The target was a bacterial mRNA interferase, and the starting design was a minibinder of 93 residues.

Target sequence: MTSSQPRRGEVWLVHIPGERKQRPCVILSADWLNRFARDVMAVPITTVARGAFPTRVELPAGEGGLKEQSWVKCDQVTTIEEGHLGRAPLGQLSLEKLAEIESAVRKALDL

Starting design: GDDDLLERFFREVEREFERLVRAGKLTARLRRKFRRTMRRAKRRARAVKRRGGSDEDAMRAGYRVMRRAFSNHPGQLLFHLIYTRALAAVLMQ

Computed backbone of the complex, before any changes:
Amino acid sequence: MTSSQPRRGEVWLVHIPGERKQRPCVILSADWLNRFARDVMAVPITTVARGAFPTRVELPAGEGGLKEQSWVKCDQVTTIEEGHLGRAPLGQLSLEKLAEIESAVRKALDL
Amino acid sequence: GDDDLLERFFREVEREFERLVRAGKLTARLRRKFRRTMRRAKRRARAVKRRGGSDEDAMRAGYRVMRRAFSNHPGQLLFHLIYTRALAAVLMQ
Repeated sequence: MTSSQPRRGEVWLVHIPGERKQRPCVILSADWLNRFARDVMAVPITTVARGAFPTRVELPAGEGGLKEQSWVKCDQVTTIEEGHLGRAPLGQLSLEKLAEIESAVRKALDL
Repeated sequence: GDDDLLERFFREVEREFERLVRAGKLTARLRRKFRRTMRRAKRRARAVKRRGGSDEDAMRAGYRVMRRAFSNHPGQLLFHLIYTRALAAVLMQ
């Protein structure tokens, strides 16, 4: 029996309300908050290059179980109910990349 | 009073909100939306408690009112900052 509890730093396929297709997102909220809220704060990931966006963090191919080079859109943190997450994570981001994402989110909040 | 976890949580939310107001992080429009929605969230949370729910169930119910009100809204991250800090203050010590 496996738990499908999302953990901070994992990459999951997610159905974002209002969007047609699932997309990968990285879980940013703490494990205790995820358990309490029964949802997660997640940051969407795209393969569409948009040049130098100060709040985007580049992920090399293979990072977090993603096959292609991607970008984390750190100004678009959103809340996703756990029922909209896929069955299992695609992978886990490195601590270095998670730290970059944290920094970019703080910049987006002017913290 | 002080032993009531739900009311301690609301005090911490107000404290964090006021901190951001003093720091100039909230527009007048966002402050009004936050206060209005917070009143609604408190009513929902207290109703859960009156029906025999736990403090945690009540806090979750209030959180969901706020989350819905701030979905796809410019203040979404500030709402999350305030609420997660307040939750940590009462749940994590």

The binder rested mainly on its third and fourth helices. Helix 3 lay against target Phe36 and Ala37, and its Arg67 formed salt bridges with target Asp39 and Glu81. Helix 4 covered target Trp32, Leu33, Phe36, Met41, Val77 and Leu109, while Lys25, in a binder loop, paired with target Asp110.

All structures and effects on binding described here were computed, and none was measured in a laboratory. Each trial made replacements in the template, the best binder up to that point.

## Trial 1

Glu56Ser + Arg60Glu + Ala88Lys replaced a residue resting on target Phe36, one hydrogen-bonded to its backbone and one touching target Trp32, respectively. The variant was predicted to bind less strongly than the template. No reliable binding arrangement emerged; disturbed contacts around both aromatic residues may have contributed.

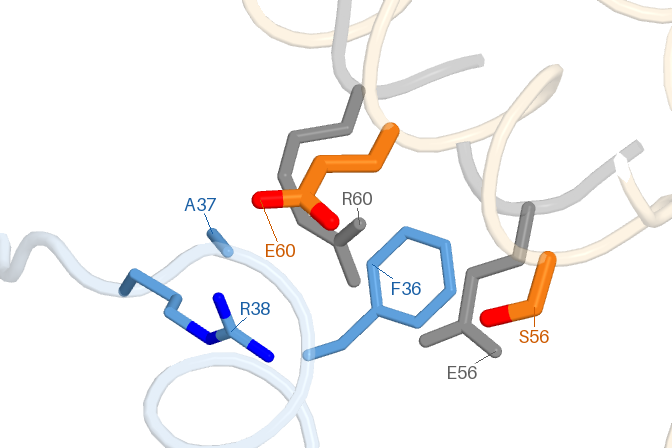
Arg60Glu and Glu56Ser near target Phe36, Ala37 and Arg38, with old side chains gray, new ones orange and target residues blue. Throughout, dashed lines are the polar contacts of just the one model drawn; the discussion ignores those that don't recur across predictions.

## Trial 2

Tyr63Arg + Met92Leu altered a helix 3 contact with target Ala37 and a helix 4 contact with target Trp32. Predicted binding appeared enhanced, and the variant became the template. Arg63 formed a salt bridge with target Asp39 and Leu92 stayed against Trp32, although binder Lys25 lost its salt bridge. A second positive charge beside the acidic Asp39 and Glu81 plausibly helped, but the replacements were not tested separately.

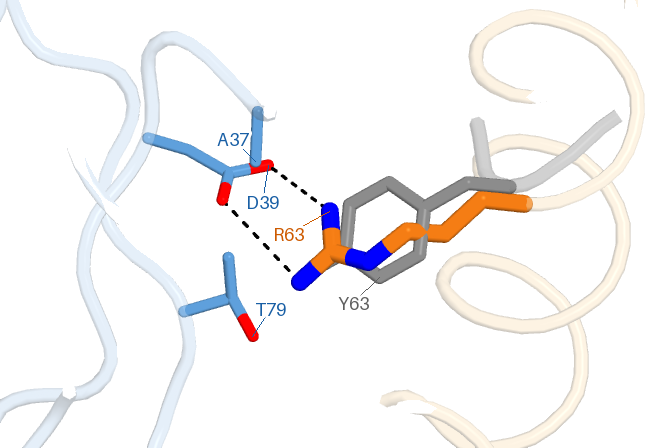
Tyr63Arg beside target Ala37, Asp39 and Thr79.

## Trial 3

Pro74Arg + His80Gln changed two helix 4 residues: the proline had no lasting target contact, whereas the histidine touched target Met41 and hydrogen-bonded to Thr79. The change seemed to help in the model and was carried forward. Gln80 kept both interactions, and Arg74 lay against target Leu109 and hydrogen-bonded to its backbone. Binder His73 also reached target Asp75 and Gln76, suggesting firmer anchoring of this end of the helix.

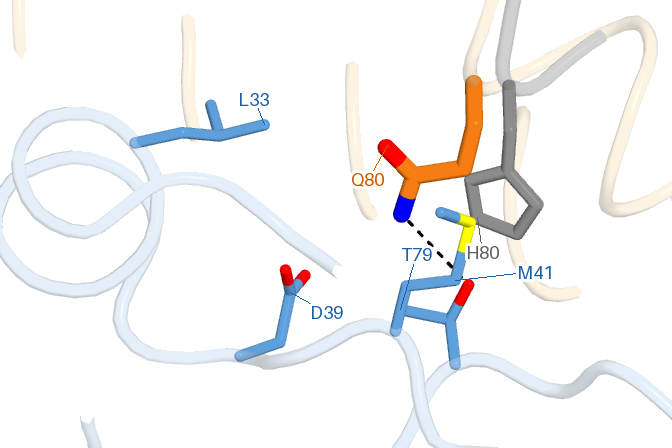
His80Gln among target Leu33, Asp39, Met41 and Thr79.

## Trial 4

Arg60Pro + Leu92Phe replaced the hydrogen-bond donor to target Phe36 and a contact with target Trp32. The computed effect on binding was strongly unfavorable, and the complex could not be modelled with confidence. Proline cannot supply that bond and probably distorted helix 3, though the bulkier Phe92 may also have mattered.

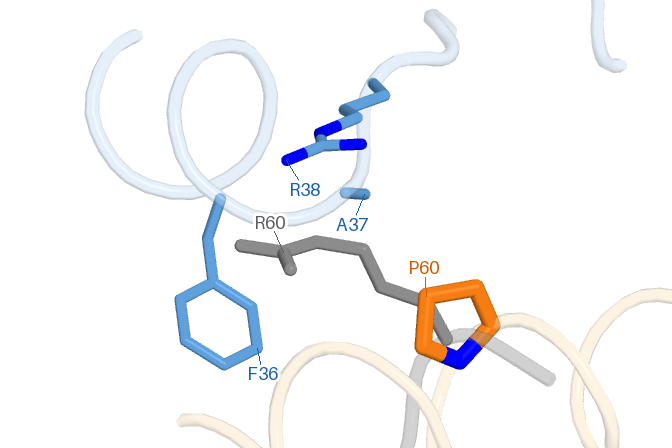
Arg60Pro near target Phe36, Ala37 and Arg38.

## Trial 5

Lys25Arg + Ala88Glu involved a lysine that now only grazed target Asp110 and an alanine against target Trp32. The modelled interface was plausibly about as stable as before, and the template was retained. Arg25 formed a salt bridge with Asp110 and Glu88 lay against Trp32, but binder Thr84 lost contact with that ring. Gains and losses may have cancelled.

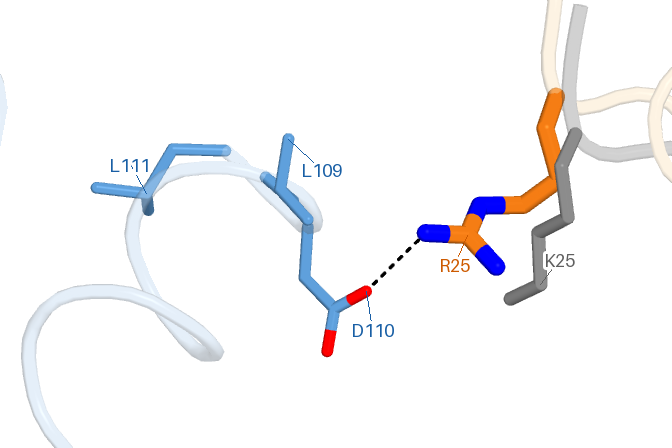
Lys25Arg beside target Leu109, Asp110 and Leu111.

## Trial 6

Asp2Glu + Phe70Asp + Ala88Glu combined changes at two loop residues lacking steady target contacts with one at the alanine on target Trp32. The variant was predicted to bind far more strongly and became the template.

Glu88 rested on Trp32, while Glu2 and Asp70 stayed clear of the target. Binder Lys25 gained a hydrogen bond to the Asp110 backbone, and Arg60 and Arg63 settled against target Phe36 and Leu33, respectively, as some other contacts lapsed. These shifts did not readily explain so large a gain. Since Ala88Glu had also appeared in the neutral trial 5, an indirect effect of the loop replacements was possible.

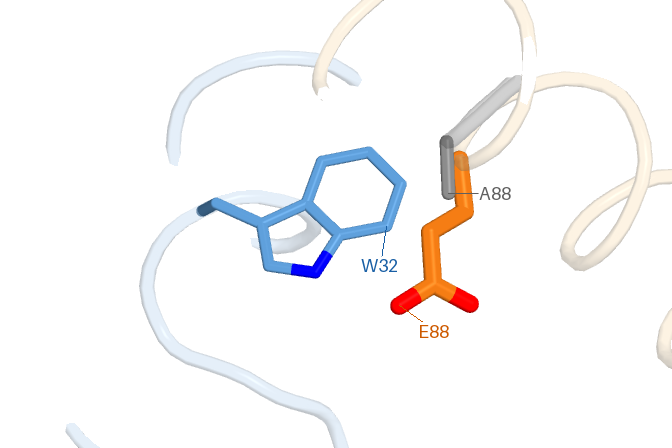
Ala88Glu next to target Trp32.

## Trial 7

Lys25Arg + Arg63Tyr + Arg74Pro altered the residues bonded to target Asp110, Asp39 and Leu109, respectively. Predicted binding appeared greatly diminished. Arg25 hydrogen-bonded to the backbones of Leu109 and Asp110, but Tyr63 touched only target Ala37 and Pro74 scarcely reached the target. Binder His73 also lost its backbone hydrogen bonds. Weakening polar anchors on both helices probably accounted for the decline.

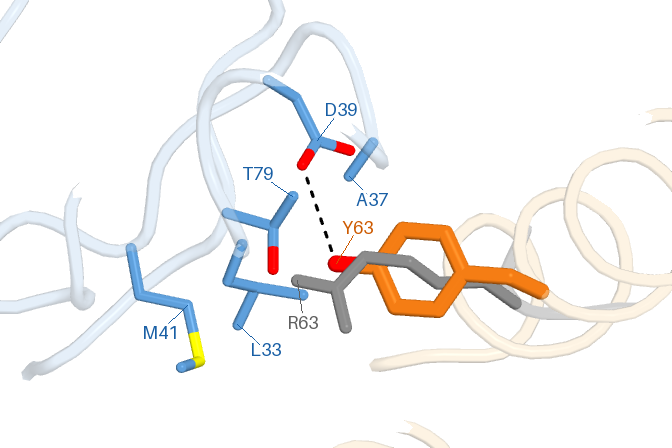
Arg63Tyr among target Leu33, Ala37, Asp39, Met41 and Thr79.

## Trial 8

Arg74Val + Leu92Thr shortened the side chains meeting target Leu109 and Trp32. The change seemed to hurt predicted binding. Both new residues still touched their partners, but valine made no hydrogen bond to the Leu109 backbone. That loss, or the smaller nonpolar surface of threonine, could have been responsible.

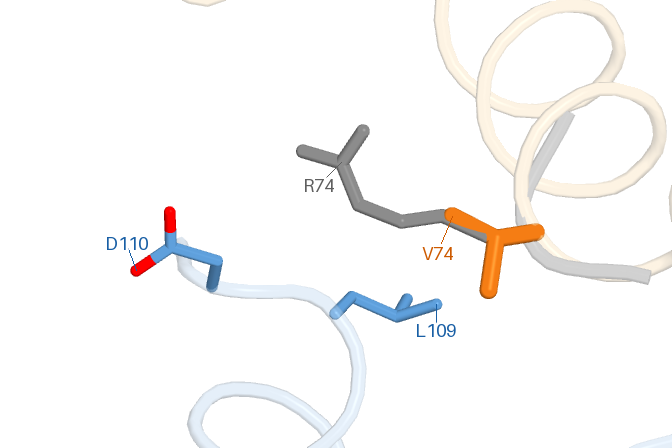
Arg74Val beside target Leu109 and Asp110.

## Trial 9

Arg63Gln + Leu92Ile replaced the arginine spanning target Leu33, Ala37 and Asp39, and the leucine on target Trp32. The predicted effect was markedly unfavorable. Ile92 preserved the Trp32 contact, whereas Gln63 only brushed the target and formed no salt bridge. A shorter, neutral side chain apparently could not stand in for arginine, although a cost from isoleucine was not excluded.

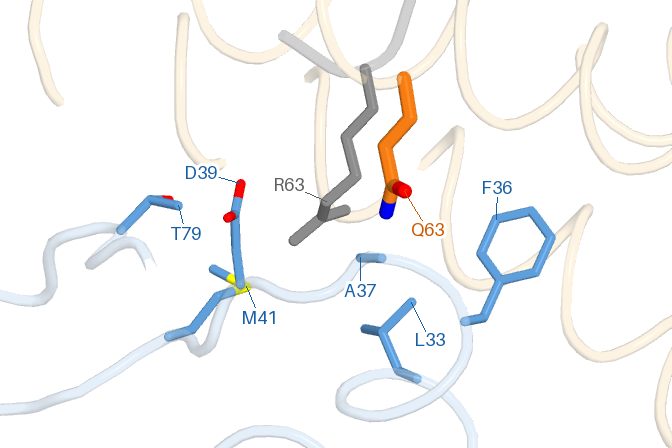
Arg63Gln near target Leu33, Phe36, Ala37, Asp39, Met41 and Thr79.

## Trial 10

Leu77Trp + Leu87Tyr + Leu91Phe enlarged three helix 4 leucines that together covered target Val77, Leu109, Trp32 and Phe36. The computed interface was plausibly much less stable, with no dependable placement of the binder. The aromatic rings may have crowded a surface that the leucines already fitted.

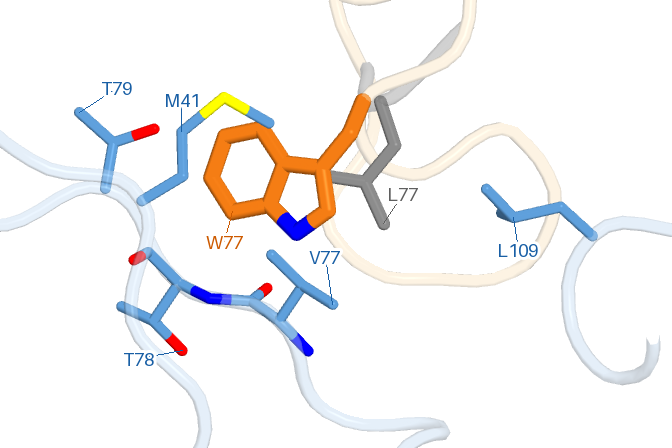
Leu77Trp among target Met41, Val77, Thr78, Thr79 and Leu109.

## Trial 11

Arg63Tyr + Glu88Tyr replaced a salt-bridge partner of target Asp39 and a contact with target Trp32. The variant was predicted to bind far less strongly than the template. Tyr63 still lay on target Leu33 and Ala37, and Tyr88 on Trp32, but the salt bridge was gone and binder Leu78 left target Leu111. Nonpolar contact alone thus seemed insufficient at position 63.

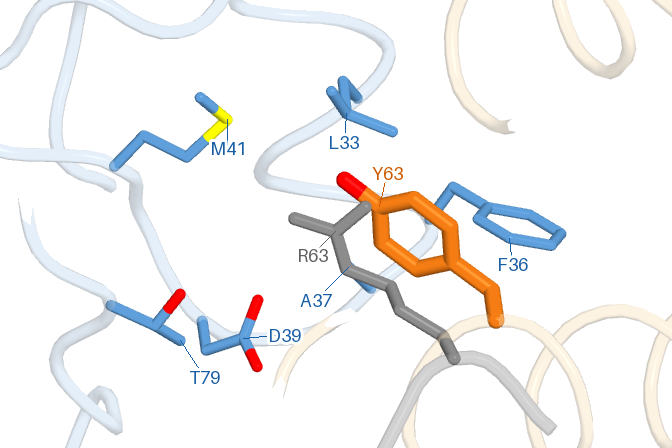
Arg63Tyr beside target Leu33, Phe36, Ala37, Asp39, Met41 and Thr79.

## Trial 12

Arg44Glu + Thr84His changed a helix 2 residue away from the interface and a threonine against target Trp32 and Leu33. Binding appeared diminished in the model. His84 kept both contacts and Glu44 made none, leaving the cause unclear.

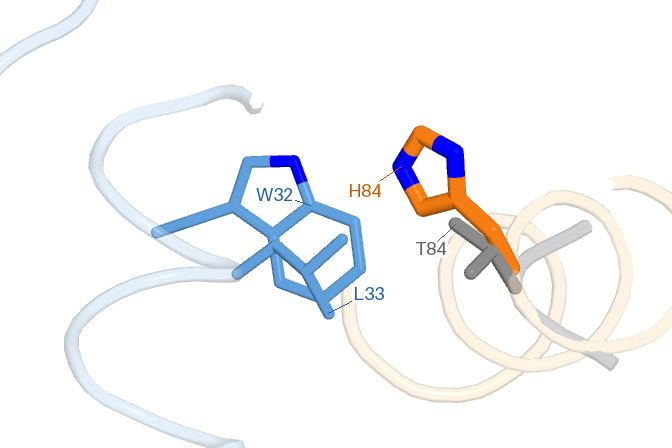
Thr84His next to target Trp32 and Leu33.

## Trial 13

Lys25Arg + Arg63Ile altered the hydrogen-bond donor to target Asp110 and the arginine paired with target Asp39. The change seemed to hurt predicted binding severely, and no trustworthy complex was obtained. Because Arg25 had been tolerated in trial 5, the loss of charge and reach at position 63 was the likelier cause.

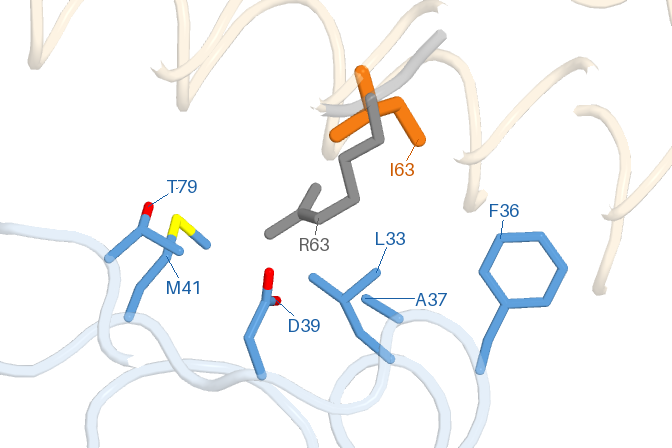
Arg63Ile near target Leu33, Phe36, Ala37, Asp39, Met41 and Thr79.

## Trial 14

Met59Asp + Arg63Phe replaced a methionine at the fringe of target Phe36 and the arginine bridging to target Asp39. The computed verdict was strongly unfavorable, and the binder's position was uncertain. Phenylalanine cannot pair with Asp39, and aspartate may have been ill suited to the nonpolar surroundings of Phe36.

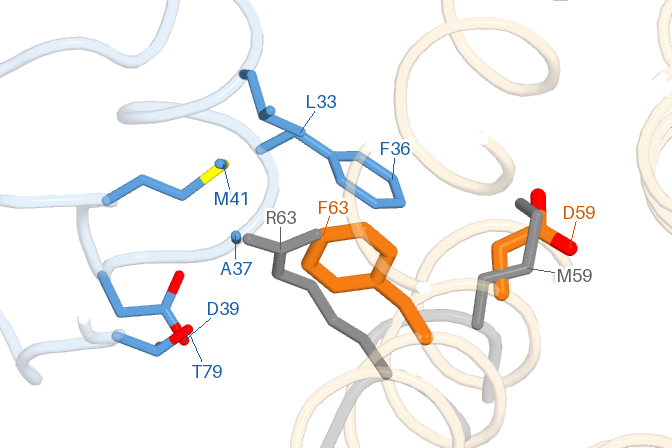
Arg63Phe and Met59Asp near target Leu33, Phe36, Ala37, Asp39, Met41 and Thr79.

## Trial 15

Arg60Glu + Leu92Tyr changed the arginine that bonded to target Phe36 despite the nearby target Arg38, and the leucine on target Trp32. The modelled interface was plausibly far less stable. Tyr92 remained on Trp32. Glu60 touched Phe36 and Ala37 but lacked the hydrogen bond and approached the like-charged target Asp39, while binder Arg63 lost its nonpolar contacts. Reversing the charge apparently exchanged one repulsion for another and unsettled helix 3.

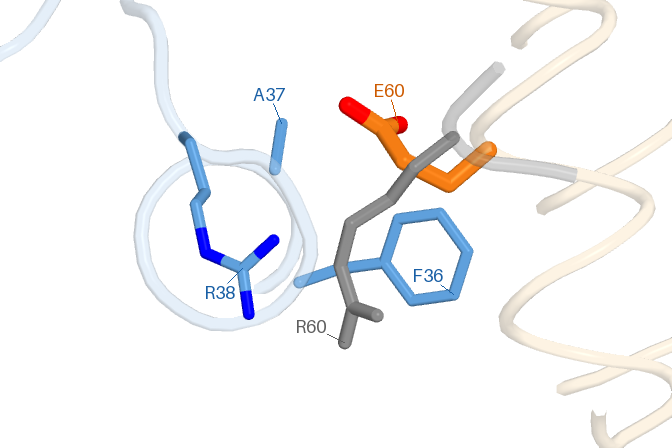
Arg60Glu beside target Phe36, Ala37 and Arg38.

## Trial 16

Thr84His + Leu92Ala replaced two residues touching target Trp32, the threonine also meeting target Leu33. The variant was predicted to bind much less strongly than the template. His84 retained only Leu33 and Ala92 made no lasting contact, so the uncovering of Trp32 was a likely cause.

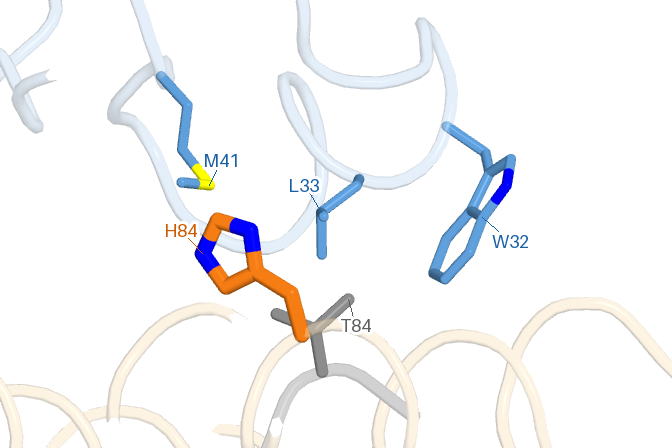
Thr84His near target Trp32, Leu33 and Met41.

## Final design and target preferences

The best design came from trial 6 and carried Asp2Glu + Tyr63Arg + Phe70Asp + Pro74Arg + His80Gln + Ala88Glu + Met92Leu. It had a confidently modelled interface and was predicted to bind far more strongly than the starting design.

Final design: GEDDLLERFFREVEREFERLVRAGKLTARLRRKFRRTMRRAKRRARAVKRRGGSDEDAMRAGRRVMRRADSNHRGQLLFQLIYTRALEAVLLQ

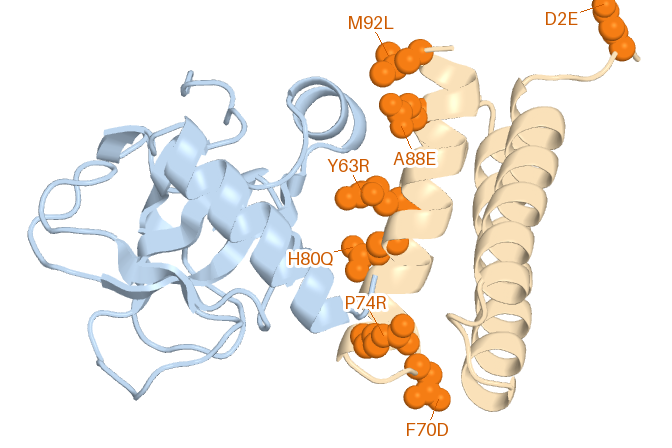
The final complex, with the target pale blue, the binder pale orange and side chains differing from the start as orange spheres.

The predictions favored arginines at binder positions 63 and 67, facing target Asp39 and Glu81. Every variant that gave up Arg63 fared far worse, although each carried other replacements. They also favored hydrogen-bond donors: Arg60, Arg74, His73 and Lys25 toward the target backbone at Phe36, Leu109, Asp75/Val77 and Asp110, respectively, and Gln80 toward target Thr79.

On the nonpolar surface, they favored leucines at binder positions 77, 78, 87, 91 and 92, with Thr84 and Glu88 helping to cover target Trp32. They argued against an uncharged residue at 63, glutamate or proline at 60, short side chains at 74 or 92, histidine at 84, and aromatic enlargement of the helix 4 leucines.